An antibody Fv against ribosomal protein S18-alanine N-acetyltransferase

The binder covers a surface of loops and helices on ribosomal protein S18-alanine N-acetyltransferase from Pseudomonadota. Its heavy chain lies along the target's N-terminal segment and a glycine-rich loop, while its light chain meets charged side chains on and beside nearby helices.

Target sequence: MVGFTTLGKAALNCTLRAAVPDDANNLATIDLAASDHPWTEAQYISISAAVPKASSGSFSETVQLLEMDGEICGFVVYSLVMDEGSIHNIAVSPAWQGQGMARILLREALKVLRNHGALRCLLEVRISNTVARGLYDSFEFQQDGIRKKYYPSPNGREDALLMSKSL

Starting Fv: VH: EVQLVESGGGLVQPGGSLRLSCAASGFTVSDYAMTWVRQAPGKGLEWVSVIFGRGYTNYADSVKGRFTISRHNSKNTLFLQMNSLRAEDTAVYYCARYDFDRLDAVWGQGTTVTVSS VL: DIQMTQSPSSLSASVGDRVTITCRASQSIEKELNWYQQKPGKAPKLLIFAARTLQTGAPSRFSGSGSGTDFTLTISSLQPEDFATYYCQQFIPLSPWTFGQGTKLEIK

Computed backbone of the complex, before any changes:
């Protein structure tokens, strides 16, 4: 065996857990690295302080994150109002992009929403975000319409694609 | 153009060792999940191992403890070190790159390992 | 480990036929299933990613469907070049990945 710049580590151990306010700086850092329009640390503090109710029914914005050996790989922000779930953000750190982490996060969010009585899940995504649109299409989200000039962009404003999935 | 070229296969006796290489071009190996998959003569596909961009690995139970996946980032090359080889390790070995953002997987053409007395 | 069972193990069909191959997982894998085509003497080629996403350049006669434990690959009108062995593969992240045993398609 010759020397390598990177050796393989033991089998992967990932943990899904709810975020707490102490995570907010790391979440904001990941979002900044992964997005042109990141949320602020204060926003992450606020939604990480919320604790989902145990019963089925509505809950406010909740953050679940994916962690490997104490390193946060990515997170998802979602909520439930009556029987409609919403995905508000999915962000994956650059070191973990393209490696399936967003799929784990989306699958978990949809499972939680389904278990709490959601009948469908809604989201909005920039028309130009082909990676995210591909992800949502692979989970059978359907295109519902376009909200014109919804997102800011360097050259003015960009349309939002509205998508939904039956749960 | 994304390309993967496996090498290092050959004839080896049971209990021996062999190291396979997978030279990658058109992308950076440390940005993707890189895998080894094998196919015994006349048999189906069997996943062997994966290495992720941060260096985390996983293995099939049949090879755990005997095989080690690794990479050399500056050479853009994936490796499979195979120790304590057995007759049932005889196969064509493929490397593959999975891209979970673009929903794509690209395979090399394979290298043949024969474990025989 | 998650076992993947394909059905049938082999079949013969005529050009123009509609062909259906199924894959069943021993536990739910949601949408995390790929389909591969392998021609004799060649490396496997990805055909469908994540149950339904057809690869760029793959013929539109191929389609995939399913979720959970039951998945289907369909060829709407079989062509002579579709002679191959087809494999499903689950890729639940961070778990050992597994392939189905394969389905050999022979064209009459």
């Amino acid at each position: 065996m010759v020397g390598f710049t990177t050796l393989g580590k033991a089998a992967l151990n990932c943990t899904l857990r709810a975020a707490v306010p102490d995570d907010a700086n790391n979440l904001a850092t990941i979002d900044l690295a992964a997005s042109d329009h990141p949320w602020t640390e204060a926003q992450y503090i606020s939604i990480s302080a919320a604790v989902p109710k145990a019963s089925s029914g509505s809950f406010s914005e909740t953050v679940q994150l994916l962690e490997m050996d104490g390193e946060i790989c990515g997170f998802v922000v979602y909520s439930l109002v009556m029987d409609e779930g919403s995905i508000h953000n999915i962000a994956v750190s650059p070191a973990w992009q393209g490696q399936g982490m967003a799929r784990i996060l989306l699958r978990e969010a949809l499972k939680v929403l389904r278990n709490h009585g959601a009948l469908r899940c809604l989201l909005e995504v920039r028309i130009s975000n082909t990676v995210a649109r591909g992800l949502y299409d692979s989970f059978e989200f359907q295109q519902d319409g376009i909200r014109k000039k919804y997102y800011p962009s360097p050259n003015g404003r960009e349309d939002a694609l509205l998508m939904s999935k039956s749960l | 153009e994304v390309q993967l070229v496996e090498s290092g296969g050959g004839l080896v006796q049971p209990g021996g060792s062999l190291r396979l290489s997978c030279a990658a071009s058109g992308f950076t190996v440390s940005d993707y999940a890189m895998t080894w998959v094998r196919q015994a003569p006349g048999k189906g596909l069997e996943w062997v191992s994966v290495i992720f961009g941060r260096g985390y690995t996983n293995y099939a139970d049949s090879v755990k403890g005997r095989f080690t996946i690794s990479r050399h980032n500056s050479k853009n090359t994936l490796f499979l070190q195979m120790n304590s080889l057995r007759a049932e390790d005889t196969a064509v070995y493929y490397c593959a790159r999975y891209d979970f953002d673009r929903l794509d997987a690209v395979w090399g053409q394979g290298t043949t390992v024969t474990v025989s007395s | 480990d998650i076992q993947m069972t394909q059905s049938p193990s082999s079949l013969s069909a005529s050009v123009g036929d509609r062909v259906t191959i199924t894959c069943r997982a021993s536990q739910s894998i949601e949408k995390e299933l790929n389909w591969y085509q392998q021609k004799p003497g060649k490396a496997p080629k990805l055909l469908i990613f994540a149950a339904r996403t057809l690869q760029t350049g793959a013929p539109s006669r191929f389609s995939g469907s399913g979720s959970g434990t039951d998945f289907t690959l369909t060829i709407s009108s079989l062509q002579p070049e579709d002679f191959a062995t087809y494999y499903c593969q689950q890729f639940i992240p961070l778990s050992p990945w597994t392939f189905g045993q394969g389905t050999k398609l022979e064209i009459k």

Numbering runs sequentially along each chain. Binder residues are labelled heavy-chain or light-chain, and unlabelled residues belong to the target. The structures are models, and every effect on binding comes from a computed assessment of the interface rather than an experiment. Each design is compared with the baseline, the best design up to that point.

Heavy-chain Y56K replaces a CDR-H2 tyrosine that rests against Lys9, Met68, Asp69 and Trp96 and hydrogen bonds to Asp69. The design comes out behind in the prediction. The lysine forms a salt bridge with Asp69 but leaves Trp96, the binder shifts, and two neighbouring hydrogen bonds to the Lys9 backbone disappear. Charge pairing apparently cannot make up for the missing ring.

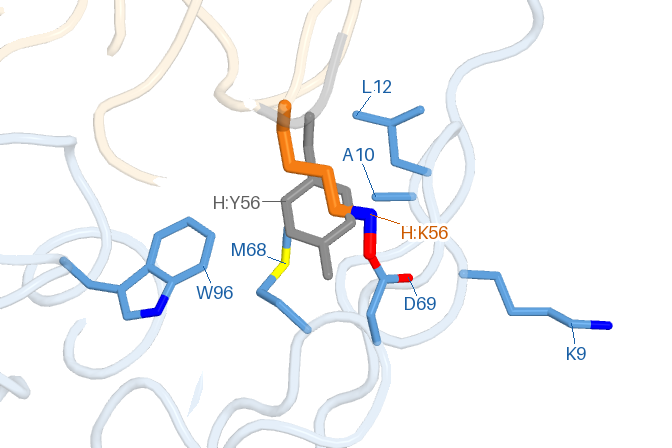
Heavy-chain Y56K near Lys9, Met68, Asp69 and Trp96, with the old side chain gray, the new one orange and target residues blue. Throughout, dashed lines are the polar contacts of just the one model drawn; the text counts only contacts that most of the models share.

Heavy-chain D99G removes a CDR-H3 side chain that only grazes Gly98. Predicted affinity decreases sharply. The binder moves, and despite some new light-chain contacts, heavy-chain Phe100 and Asp101 both lose their hydrogen bonds to the Gly98 backbone. The aspartate probably holds its own loop in shape.

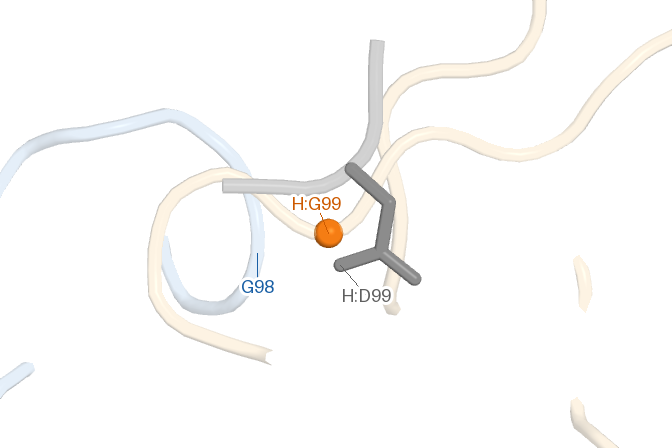
Heavy-chain D99G beside Gly98.

In CDR-H1, heavy-chain A33M lengthens a residue that scarcely reaches Gln99. The mutation is predicted to improve binding, and this design becomes the baseline. The methionine packs against Gln99, as heavy-chain Phe52 now does, and heavy-chain Phe100 gains contact with Arg103. The longer, flexible side chain seems to fill space that alanine leaves empty.

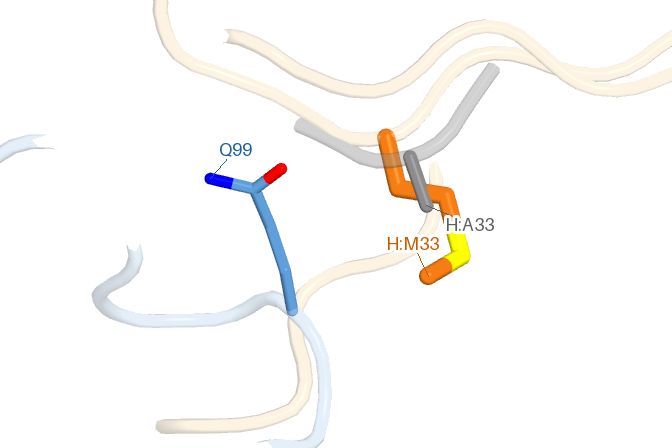
Heavy-chain A33M beside Gln99.

Heavy-chain G55Y puts a ring on a CDR-H2 glycine that has no stable target contact in this baseline. The design scores below the baseline. The tyrosine finds no partner, and as the binder shifts, heavy-chain Phe52 leaves Gln99 and heavy-chain Arg54 stops packing on Ala95 and Trp96. The loop may need a backbone conformation that favors glycine.

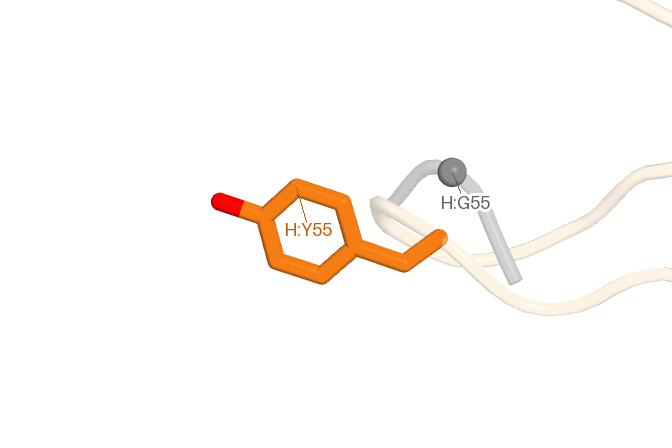
Heavy-chain G55Y, with no target residue near enough to draw.

Heavy-chain F52Y comes together with light-chain L94R. The phenylalanine touches Leu12, Trp96 and Gln99, and the CDR-L3 leucine lies against Leu12, Cys14, Met68 and Ile104. Predicted affinity is much lower. The tyrosine keeps only Leu12, and the arginine only Cys14, whose backbone it hydrogen bonds. Added polarity probably suits this largely nonpolar patch poorly, though the two effects cannot be separated.

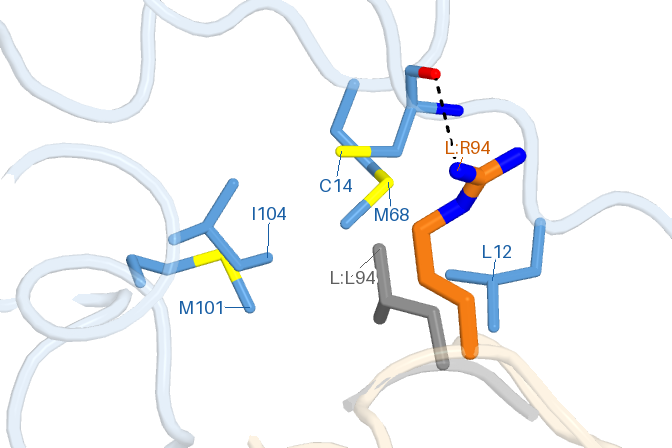
Light-chain L94R among Leu12, Cys14, Met68 and Ile104.

Heavy-chain Y56H exchanges the tyrosine, here touching Leu12, Asp69 and Trp96, for a smaller ring. Predicted affinity is essentially unchanged, and the baseline stays. Histidine keeps both the Asp69 hydrogen bond and the packing on Trp96. Set beside the lysine result, this suggests that the site wants a ring able to donate a hydrogen bond.

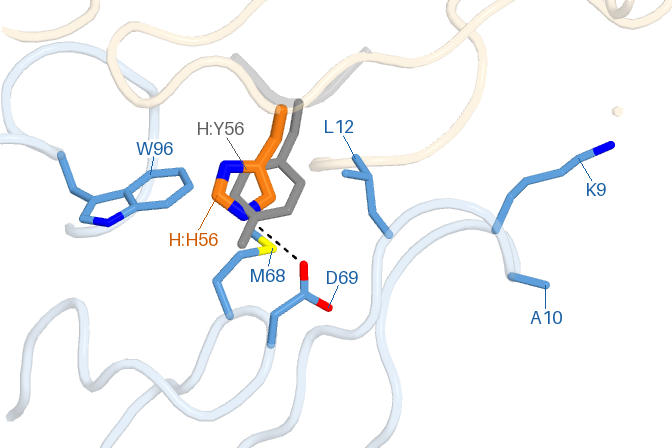
Heavy-chain Y56H near Leu12, Met68, Asp69 and Trp96.

Heavy-chain D99V and L103S alter two CDR-H3 residues, the aspartate near Gly98 and a leucine resting on Gly134. The pair scores far below the baseline. The serine makes no lasting contact, and heavy-chain Asp101 loses its hold on Gly98 and Val131. Either mutation could be responsible, but the lost Gly98 hydrogen bond echoes the glycine variant and fits a structural role for the aspartate.

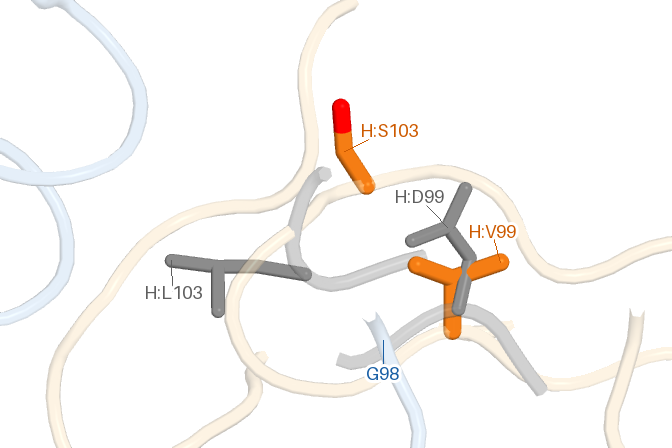
Heavy-chain D99V and L103S with Gly98, the old binder overlaid on the new pose.

Heavy-chain M33G and F52M change the two residues that share Gln99, the phenylalanine also touching Leu12 and Trp96. Together they are predicted to impair binding. The glycine hardly reaches Gln99, the new methionine misses Leu12, and the shifted binder loses packing on Arg103 and Gly134. Reduced bulk at either position may be the cause.

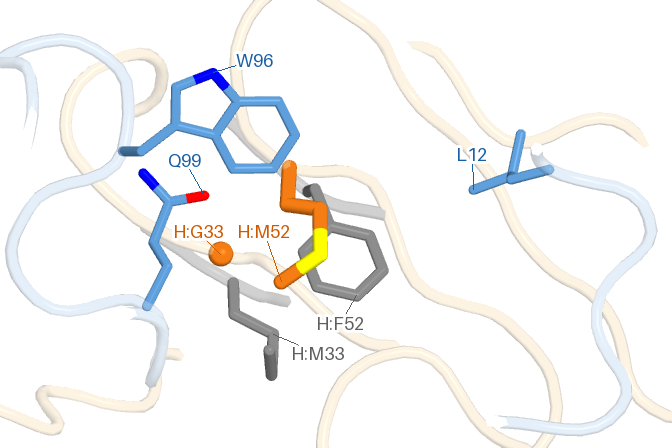
Heavy-chain M33G and F52M near Leu12, Trp96 and Gln99.

Heavy-chain I51T alters a CDR-H2 residue with no consistent target contact. The design comes out level in the prediction and is not kept. The threonine also stays clear of the target, which may explain the tolerance, although the binder shifts and gives up some packing on Ala95 and Gln99.

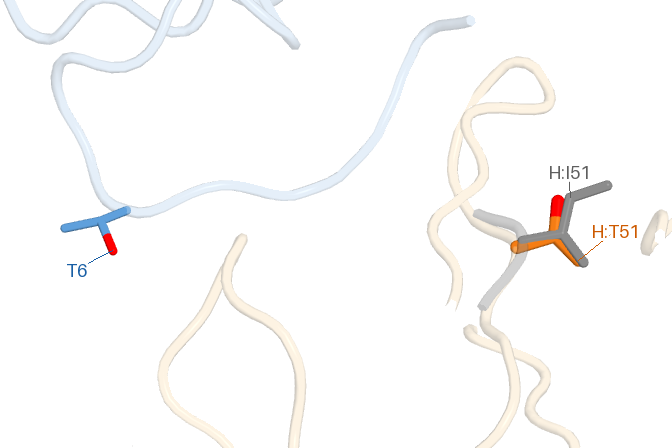
Heavy-chain I51T with Thr6.

Heavy-chain R54K replaces an arginine that forms a salt bridge with Glu71 and lies across Ala95 and Trp96. Predicted affinity holds steady, as does the baseline. Lysine reproduces all these contacts, so a positive charge on a long aliphatic stem appears sufficient.

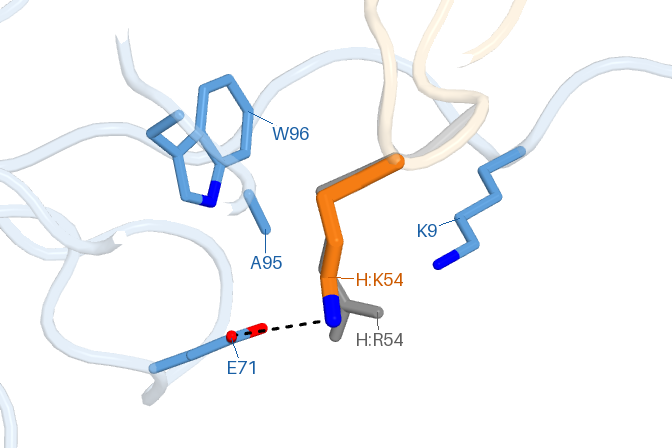
Heavy-chain R54K near Glu71, Ala95 and Trp96.

Heavy-chain G55D and D101T change the CDR-H2 glycine, which lacks a stable contact, and an aspartate that hydrogen bonds to the Gly98 backbone and touches Val131. Predicted affinity decreases. The threonine retains only Val131, and the new aspartate finds no partner. The binder shifts and loses packing on Ala95 and Gln99, as with heavy-chain G55Y, so both mutations may contribute.

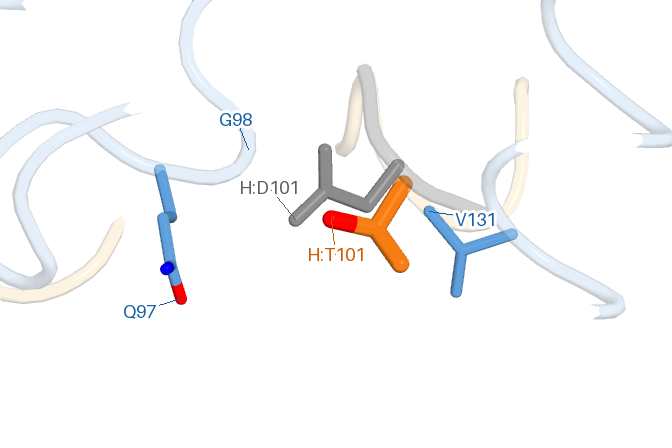
Heavy-chain D101T near Gln97, Gly98 and Val131.

Light-chain A50L enlarges a CDR-L2 residue that brushes Arg103 and Ser138. This design falls behind in the prediction. The leucine does pack on Arg103, but heavy-chain Leu103 leaves Gly134 and light-chain Arg52 loses its packing on Glu140. The extra bulk may hold the binder away from this edge of the site.

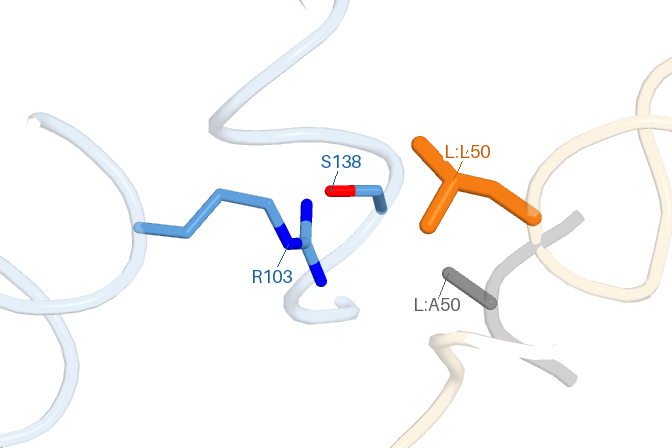
Light-chain A50L beside Arg103 and Ser138.

Heavy-chain D31E extends a CDR-H1 residue in marginal contact with Gln97 and Gln99. It scores about level with the baseline and is set aside. The glutamate remains just as peripheral, so the added length presumably has little to act on.

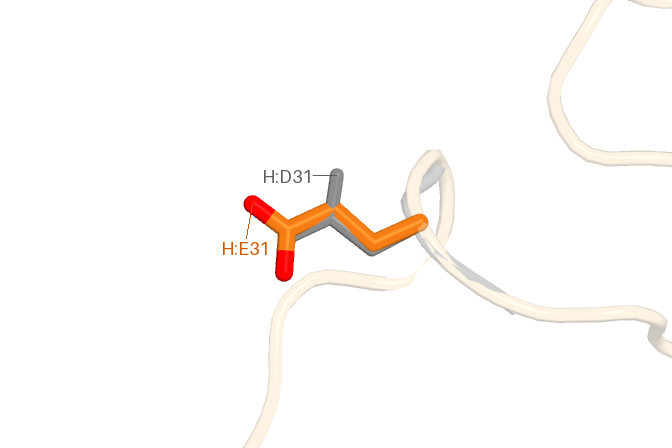
Heavy-chain D31E, with no target residue within drawing range.

Light-chain K31N and P93N replace a CDR-L1 lysine that forms a salt bridge with Glu140 and a CDR-L3 proline that sits against Ile104. Predicted affinity is higher, and both mutations enter the baseline. Neither asparagine makes a firm contact, and heavy-chain Met33 no longer packs on Gln99. However, heavy-chain Arg54 and His72 gain hydrogen bonds with Lys9 and Phe4, and heavy-chain Ser70 meets Leu7. The benefit may come indirectly, through a closer fit along the N-terminal segment, and cannot be assigned to either mutation alone.

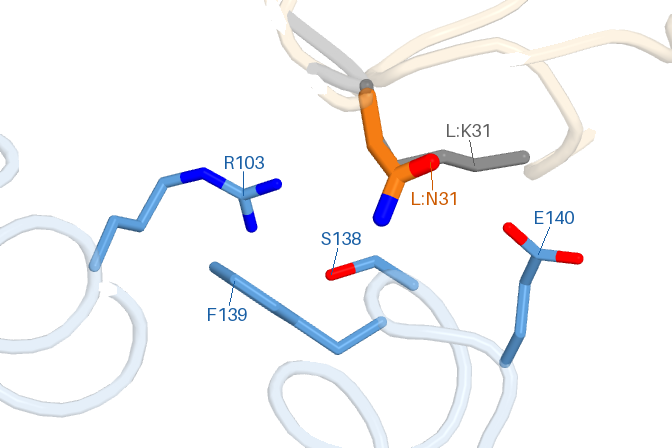
Light-chain K31N near Ser138, Phe139 and Glu140.

Heavy-chain Y98H changes a CDR-H3 ring that only skims Gly98. The prediction shows no appreciable change, so the tyrosine stays. Histidine is equally marginal, and elsewhere a gained contact with Arg103 may offset a lost hydrogen bond to Phe4.

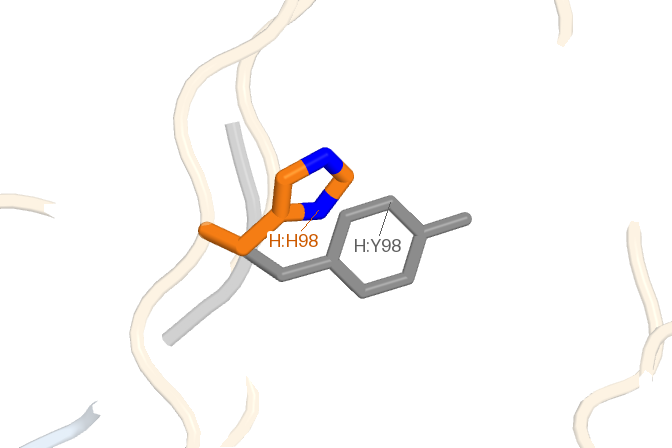
Heavy-chain Y98H, with no target residue close enough to show.

Heavy-chain F52M is paired with light-chain L94Y. In this baseline the phenylalanine touches Leu12, and the leucine touches Gly100 and Ile104. The design scores below the baseline. The methionine trades Leu12 for Trp96 and Gln99, while the tyrosine keeps only Ile104. The binder shifts and loses two hydrogen bonds with Lys9, which may outweigh its new contacts, though neither mutation is isolated.

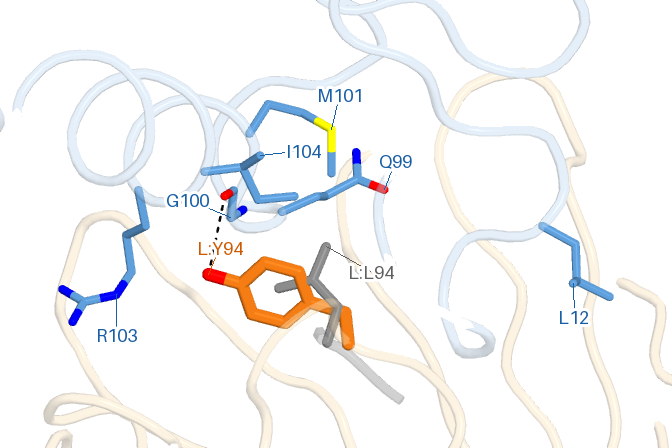
Light-chain L94Y near Leu12, Gly100 and Ile104.

The best design overall carries heavy-chain A33M with light-chain K31N and P93N. Its predicted affinity is far higher than that of the starting Fv, and its interface is modelled with confidence.

Final Fv: VH: EVQLVESGGGLVQPGGSLRLSCAASGFTVSDYMMTWVRQAPGKGLEWVSVIFGRGYTNYADSVKGRFTISRHNSKNTLFLQMNSLRAEDTAVYYCARYDFDRLDAVWGQGTTVTVSS VL: DIQMTQSPSSLSASVGDRVTITCRASQSIENELNWYQQKPGKAPKLLIFAARTLQTGAPSRFSGSGSGTDFTLTISSLQPEDFATYYCQQFINLSPWTFGQGTKLEIK

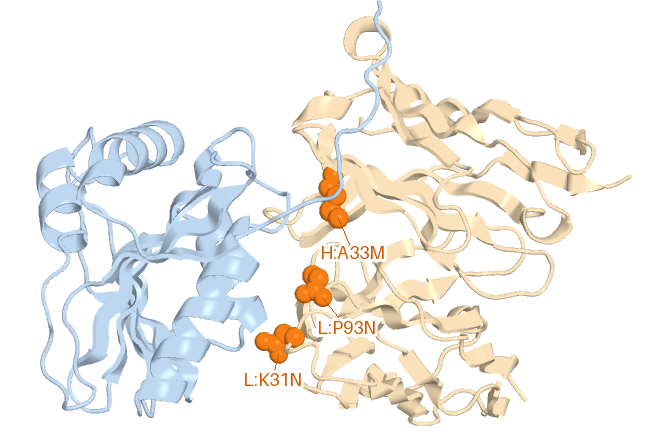
The final complex, with the target pale blue, the binder pale orange and side chains that differ from the start as orange spheres.

The predictions favor a binder that hydrogen bonds to the target's backbone, along Gly3 to Lys9 through CDR-H2 and the heavy-chain framework, and at Gly98 through heavy-chain Phe100 and Asp101. Heavy-chain Asp99 and Gly55 are worth keeping, probably for loop shape. Heavy-chain position 56 suits a hydrogen-bonding ring between Asp69 and Trp96, position 54 a long cation facing Glu71, and position 33 methionine over alanine. Heavy-chain Phe52 and light-chain Leu94 supply nonpolar packing on Leu12 and Ile104, and their replacements, tried only in pairs, all fall behind in the prediction.

On the charged side, light-chain Glu32 and Arg52 pair with Arg103 and Glu140, and asparagines at light-chain positions 31 and 93 are favored together. The predictions argue against leucine's bulk at light-chain position 50, and against gaining one salt bridge or packing contact at the expense of the backbone hydrogen bonds.